# Nanobody variants against a Hymenobacter STAS domain-containing protein

Target, a STAS domain-containing protein from Hymenobacter: MNKPLTIHAGGHRGCLGLSLRGSCTTPADVAQLEQATRRLLASHPTRLWVDCQQLLEVSASGQRTLLRTESLARAAGVVCYWCGLSAHVLSQLATSGLQQLLQLRSAAEFEGPRYILPE

Starting nanobody, numbered sequentially along the chain: QVQLQESGGGLVQAGSSLRLACAATGSTKSISLMGWYRQAPGKQRGMVAIILKAGLTAYADSVKGRFTISRDNAKNTVYLQMNSLKPEDTATYYCHAFSRKNYYNPNDSSDYWGQGTQVTVSS

Predicted starting complex, target first:
């Protein structure tokens, strides 16, 4: 069974983050990510930290959403760091070349608010 | 270095179509993403449509179903077909290209922008 996407958001302008958990595959998953991203970007941060340690799957529609998220951030002057993507998800992103666009980091390099991270 | 040259803008009536083109020259092999952004006076530059080299696309909600981005890799050119134009589509449209050779090295990335082409849609 695919685990539905859940998103934990937190921080303040100098230290904003998201933690993505489950799968980004359905229209509801896509809408959640877009809404969470839009909310955080509205505060005009300089950086957004995205924890992906528990991101399990990203469908083609999910990849379009990640591309849109990165593009919205760039348009707002926000640098996104995508932390802790699994080898499995990286291989999914490689089919479209999206991994070349994203600024990837290890899980340990996450500099967003730690209270949003998985246990 | 990458240079971007836009064409196809103009003044049209609502309901009309326009097709924008953006030709990339120079070091084009490393371009992974191209797209179109627009900026109306007093607004921030917003994404309109983007396309990866492999063909994955994304659109702003306000243009979905009306605009189509496409890419001719042989000509290093992207197109934006704009149908059913509305006055709210009036803006300067900018071509954008992004390159990165190594996705773990942020210093290997560059953004390139065109000079902009004006699209004006009258009612």
């Amino acid at each position: 069974m695919n685990k539905p996407l859940t998103i934990h958001a937190g921080g303040h302008r100098g230290c904003l983050g998201l933690s993505l958990r489950g799968s980004c595959t359905t229209p509801a998953d896509v809408a959640q990510l877009e809404q969470a991203t839009r909310r955080l970007l509205a505060s005009h941060p300089t950086r957004l930290w995205v924890d992906c340690q528990q991101l399990l799957e990203v469908s083609a529609s999910g990849q379009r959403t990640l591309l849109r998220t990165e593009s919205l951030a760039r348009a707002a002057g926000v640098v996104c760091y995508w932390c802790g993507l699994s080898a499995h998800v990286l291989s999914q992103l490689a089919t479209s070349g999206l991994q070349q666009l994203l600024q990837l980091r290890s899980a340990a390099e996450f500099e967003g608010p730690r209270y949003i991270l998985p246990e | 270095q990458v240079q971007l040259q836009e064409s196809g803008g103009g003044l049209v009536q609502a309901g009309s179509s326009l097709r924008l083109a953006c030709a990339a020259t120079g070091s084009t092999k490393s371009i992974s993403l191209m797209g179109w952004y627009r900026q109306a006076p007093g607004k921030q530059r917003g994404m309109v449509a983007i396309i990866l080299k492999a063909g994955l696309t994304a659109y702003a909600d306000s243009v979905k179903g009306r605009f189509t981005i496409s890419r001719d890799n042989a000509k290093n050119t992207v197109y934006l077909q704009m149908n059913s134009l509305k006055p709210e589509d009036t803006a300067t449209y900018y071509c954008h290209a992004f390159s990165r050779k190594n996705y773990y090295n942020p210093n290997d990335s560059s953004d390139y922008w065109g000079q902009g082409t004006q699209v004006t849609v009258s009612s």

All structures and binding outcomes here come from computation, not experiment.

## 1. Leu52 to Tyr and Phe98 to Lys

In the starting binder, Leu52 in CDR2 lay against the target's Leu67, Ser96 and Leu98, while Phe98 in CDR3 rested on the target's Arg74 and Leu101. Swapping them for Tyr and Lys greatly reduced predicted binding, and the variant could not be placed reliably on the target. Tyrosine may have been too bulky, or lysine may have lost hydrophobic packing while bringing a positive charge near Arg74.

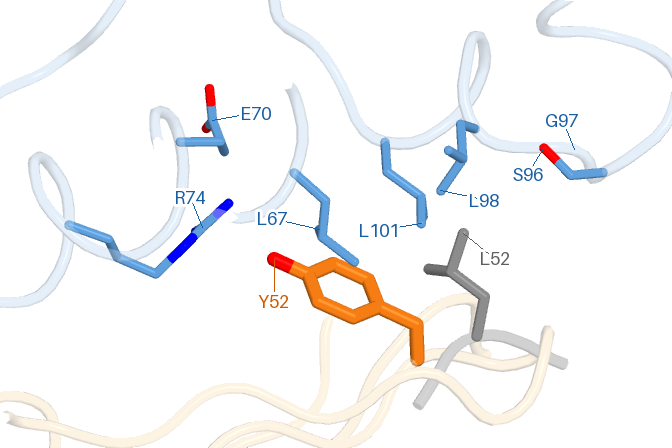
Leu52 to Tyr near target Leu67, Ser96 and Leu98, with the old side chain gray, the new one orange and target residues blue. Throughout, dashed lines are the polar contacts of just the one model drawn; the text counts only contacts that most of the models share.

## 2. Leu52 to Lys and Tyr103 to Lys

Lysine replaced both Leu52 and the CDR3 residue Tyr103, which had contacted the target's Gln99, Gln100 and Leu104. Predicted binding fell sharply, and no dependable binding mode emerged. Both swaps put a charge where the binder had met target leucines, so either could have been responsible.

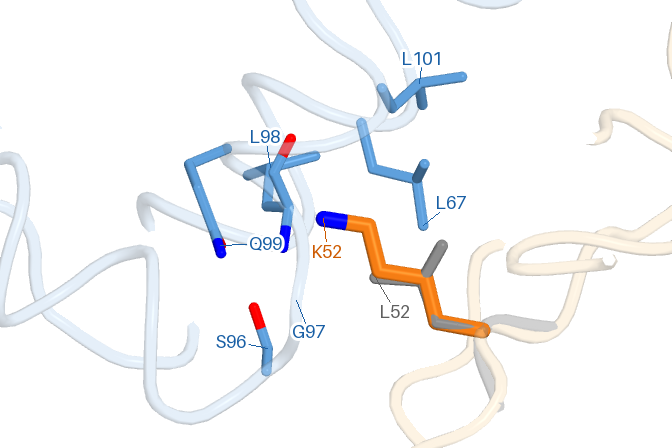
Leu52 to Lys, overlaid on the earlier design's pose, near target Leu67, Ser96 and Leu98.

## 3. Ala58 to Arg and Arg100 to Trp

Ala58 in CDR2, which touched target Leu67, became Arg, and Arg100 in CDR3 became Trp. Arg100 had hydrogen-bonded to the backbone of target Leu101 and Leu102, despite lying near the like-charged Arg74.

Predicted binding was much reduced, leaving the complex's geometry uncertain. Tryptophan probably could not reproduce those hydrogen bonds, and a long, charged side chain at 58 may have suited Leu67 poorly.

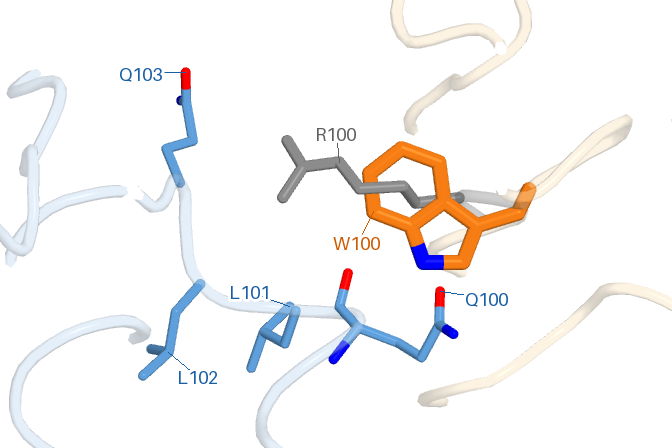
Arg100 to Trp, overlaid on the earlier design's pose, beside target Gln100, Leu101, Leu102 and Gln103.

## 4. Leu33 to Val and Pro106 to Asp

This variant changed Leu33 in CDR1, which sat against target Leu101, to Val, and Pro106 in CDR3, which only grazed target Gln103 and Arg105, to Asp. Predicted binding was essentially unchanged, so the starting design was retained.

Val33 still reached Leu101, Asp106 formed a salt bridge with Arg105, and the binder's Met47 gained contact with target Ser71. The smaller side chain at 33 may have offset these gains, or they may have been worth little.

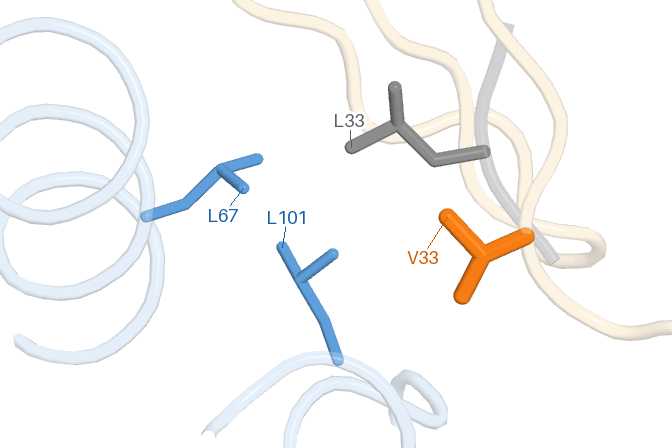
Leu33 to Val near target Leu67 and Leu101.

## 5. Leu56 to Gly

Leu56 in CDR2 spanned the target's helical residues Gln63, Arg64, Leu67 and Ser96. Changing it alone to Gly caused a large reduction in predicted binding, with no trustworthy pose. Removing the side chain probably left this patch uncovered, and glycine may also have loosened the loop.

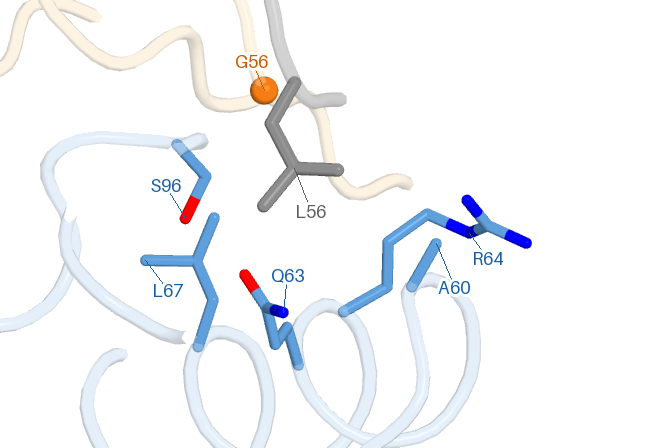
Leu56 to Gly near target Gln63, Arg64, Leu67 and Ser96.

## 6. Leu52 to Trp and Arg100 to Leu

Here Trp replaced Leu52, next to target Leu67, Ser96 and Leu98, and Leu replaced Arg100, the partner of the target's Leu101 and Leu102 backbone. Predicted binding dropped steeply, and the binder's position was unresolved. Tryptophan may have crowded the site, while a leucine side chain cannot donate hydrogen bonds. The two effects could not be separated.

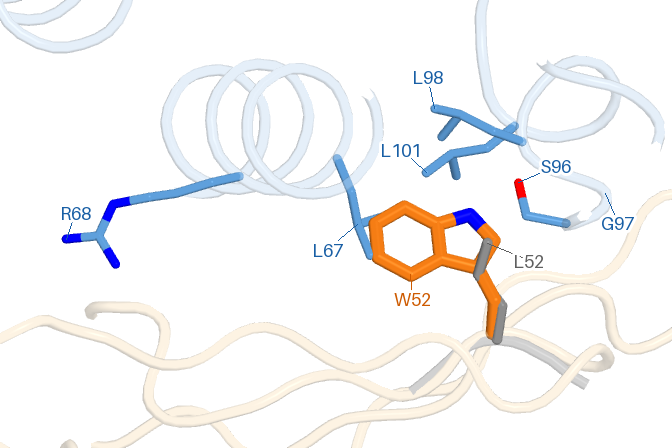
Leu52 to Trp, overlaid on the earlier design's pose, near target Leu67, Ser96 and Leu98.

## 7. Leu52 to Val

Leu52 alone was shortened to Val at its contact with target Leu67, Ser96 and Leu98. This greatly reduced predicted binding and gave no reliable complex. Since valine is also hydrophobic, the site probably needed leucine's particular reach and shape. That would fit the Tyr, Lys and Trp results too, although each of those came with another swap.

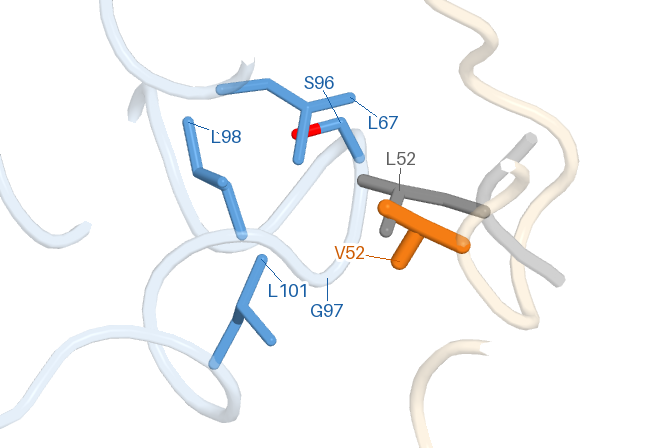
Leu52 to Val near target Leu67, Ser96, Gly97 and Leu98.

## 8. Ser32 to Val

Ser32 in CDR1, which had no persistent contact with the target, was changed to Val. Predicted binding improved, and this variant became the best design so far.

Val32 settled against target Gln100 and Leu101, and the binder's Leu52 gained contact with target Gly97. A small hydrophobic side chain probably extended the cover that the binder's Leu33 and Phe98 already gave to Leu101.

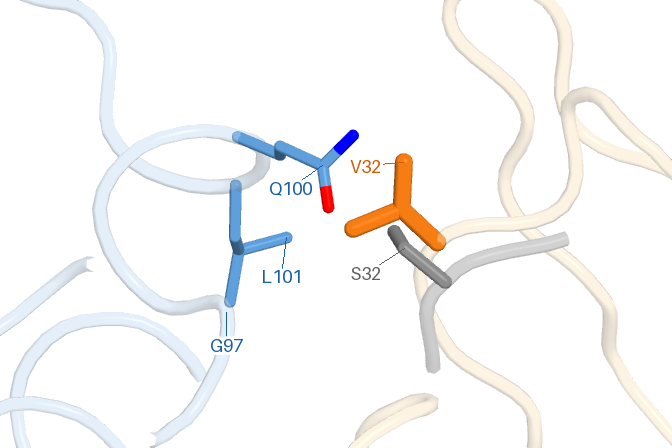
Ser32 to Val near target Gly97, Gln100 and Leu101.

## 9. Ser30 to Asn and Tyr103 to Pro

On the Val32 design, Ser30 in CDR1, which made no lasting target contact, became Asn. Tyr103, lying against target Gln99, Gln100 and Leu104, became Pro. The pair improved predicted binding, and both swaps were carried forward.

Asn30 stayed unengaged, while Pro103 kept the tyrosine's partners and added a backbone-to-backbone hydrogen bond with Leu104. Proline may have held CDR3 in a shape suited to that bond, though neither swap was tested alone.

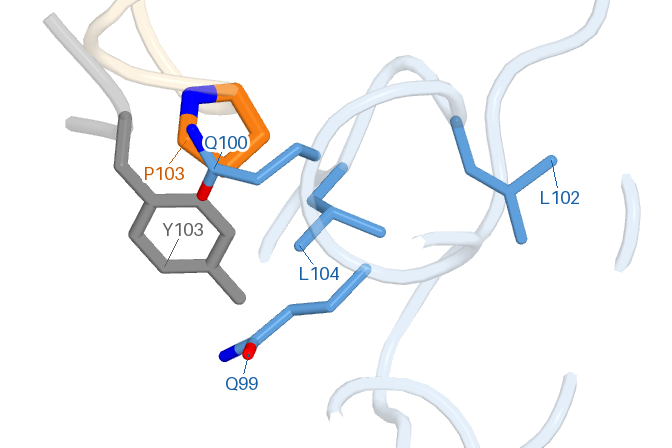
Tyr103 to Pro near target Gln99, Gln100 and Leu104, with the old binder overlaid on the new pose.

## 10. Ala54 to Gly

Ala54 in CDR2, in contact with target Ser96, was trimmed to Gly. Predicted binding stayed about level with the best design so far, and Ala was kept.

Gly54 made a backbone-to-backbone hydrogen bond with Ser96, and the binder's Leu52 picked up target Leu101. These gains may simply have balanced the lost methyl group and added flexibility.

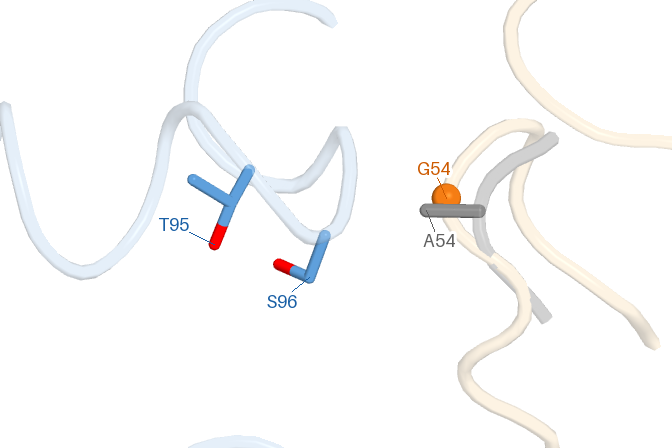
Ala54 to Gly beside target Thr95 and Ser96.

## 11. Arg100 to Pro

In the best design so far, the binder's Arg100 hydrogen-bonded with target Gln100 and the backbone of Leu101 and Leu102, and leaned on Gln103, still close to Arg74. Swapping it for Pro reduced predicted binding.

Pro100 only brushed Gln100, and the binder's Leu52 lost target Gly97. Proline cannot donate hydrogen bonds, and their loss apparently outweighed any relief from repulsion by Arg74.

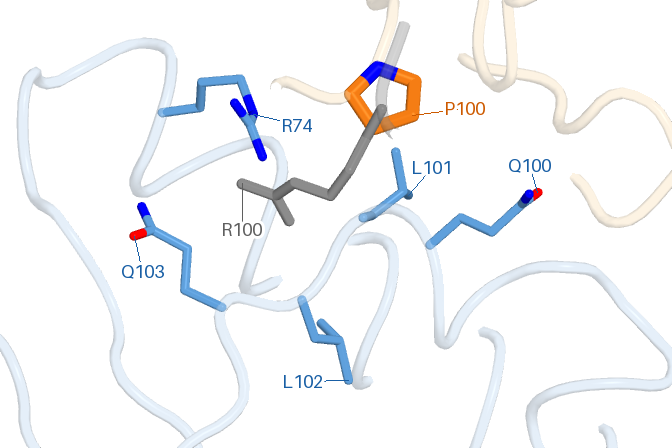
Arg100 to Pro near target Arg74, Gln100, Leu101, Leu102 and Gln103.

## 12. Arg100 to Ser and Pro103 to Thr

Ser replaced Arg100, with its hydrogen bonds around target Leu101, and Thr replaced Pro103, which touched target Gln99, Gln100 and Leu104. The result was a large reduction in predicted binding.

Ser100 scarcely reached Gln100. Thr103 still met Gln100 and Leu104 but lost Gln99 and the backbone bond to Leu104, and the binder's Leu52 again lost target Gly97. Serine was probably too short to stand in for arginine, and threonine may have supported the loop less well than proline.

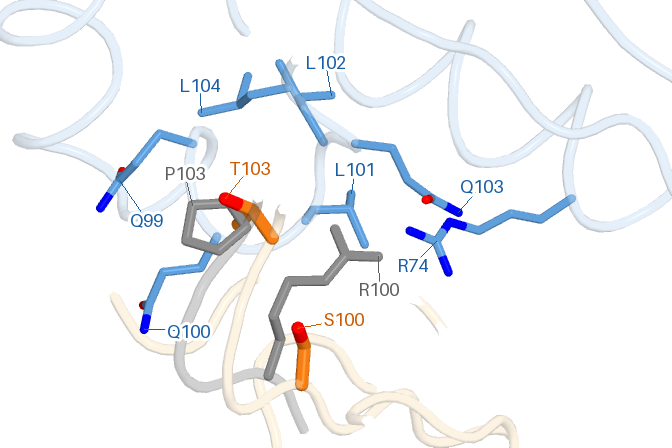
Pro103 to Thr and Arg100 to Ser near target Arg74 and the stretch from Gln99 to Leu104.

## 13. Thr57 to Val

Thr57 in CDR2, in marginal contact with target Arg64 and Leu67, was swapped for the similarly shaped Val. Predicted binding hardly moved, and the swap was not kept. Val57 was just as peripheral, which suggests that the hydroxyl group mattered little.

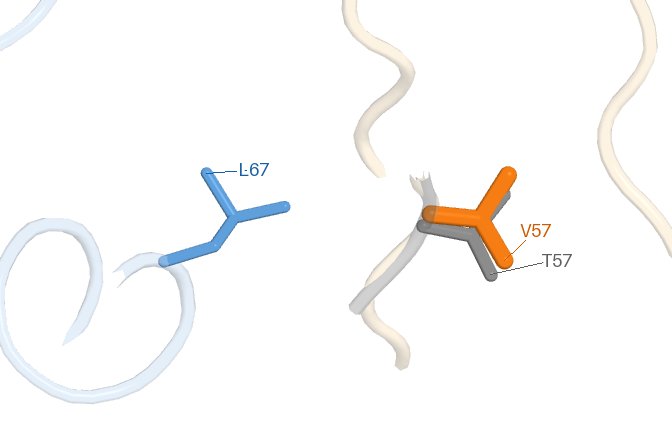
Thr57 to Val near target Leu67.

## 14. Ala58 to Val and Pro106 to Asp

Ala58, by now touching target Leu67 and Arg68, became Val, and Pro106, at the fringe of target Gln103 and Arg105, became Asp. Predicted binding improved, making this the best design so far.

Val58 kept the same partners, perhaps filling the space more fully while remaining compact and uncharged. Asp106 hydrogen-bonded to Gln103 and formed a salt bridge with Arg105, and the binder's Tyr104 gained a backbone hydrogen bond to Arg105. Asp106 had brought no net gain alongside Val33 in variant 4, so the benefit here could have come from Val58, from Asp106 in its new surroundings, or from both.

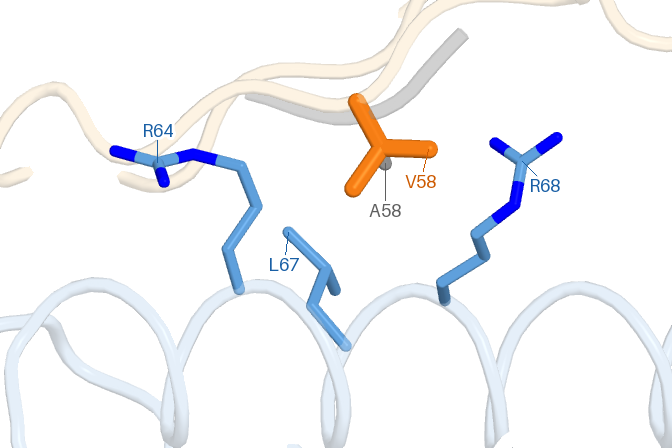
Ala58 to Val near target Arg64, Leu67 and Arg68.

## 15. Asp108 to Gly

Asp108 in CDR3, which had no consistent target contact, was replaced with Gly. Predicted binding was effectively unchanged, and Asp stayed. Gly108 did not engage the target either, so this position probably lay outside the interface.

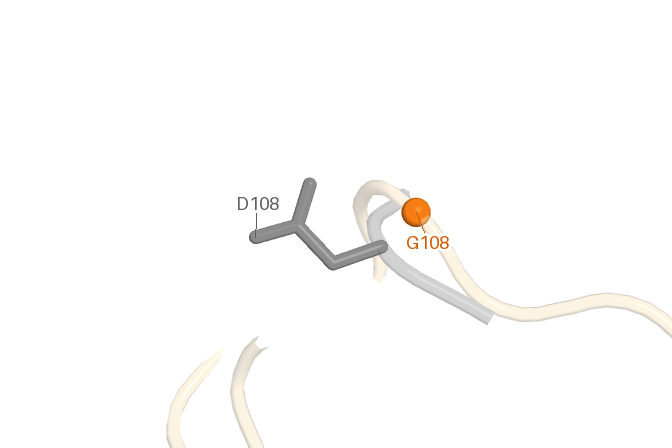
Asp108 to Gly, with no target residue close enough to be drawn.

## The best design and what the target favors

Variant 14 was the best overall, with a confidently modelled interface and predicted binding far better than at the start. It carried Ser30 to Asn, Ser32 to Val, Ala58 to Val, Tyr103 to Pro and Pro106 to Asp.

Final nanobody: QVQLQESGGGLVQAGSSLRLACAATGSTKNIVLMGWYRQAPGKQRGMVAIILKAGLTVYADSVKGRFTISRDNAKNTVYLQMNSLKPEDTATYYCHAFSRKNPYNDNDSSDYWGQGTQVTVSS

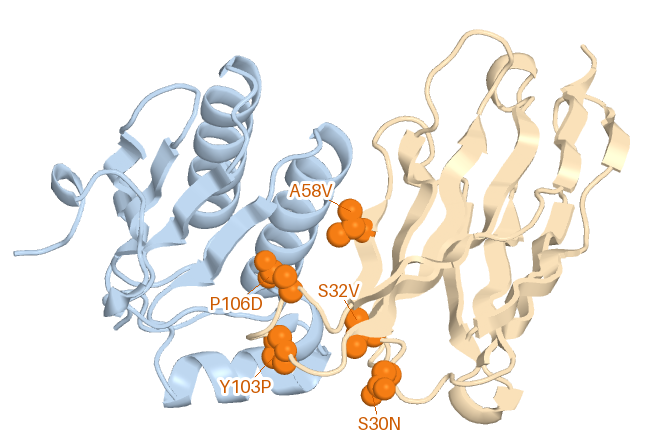
The whole final complex, with the target pale blue, the binder pale orange and side chains that differ from the start as orange spheres.

The predictions favored closely fitted hydrophobic side chains on the target's helices. Binder Leu52 and Leu56, flanked by Ile50 and Val58, covered the patch around target Leu67, Ser96 and Leu98. Binder Val32, Leu33 and Phe98 covered target Leu101, with Val32 the only improvement traced to a single swap.

Along the target's loop from Leu102 to Arg105, the predictions favored hydrogen bonding. That meant a long donor, Arg, at binder position 100, even near target Arg74. With less certainty, it also meant Pro at 103 for backbone pairing with target Leu104, and Asp at 106 facing target Arg105.

The predictions argued against shrinking Leu52 or Leu56 and against replacing Arg100. Bulky or charged residues at 52 and added positive charges at 58, 98 or 103 also fared badly, though only in paired swaps. The swaps tried at 54, 57 and 108 made little difference to predicted binding.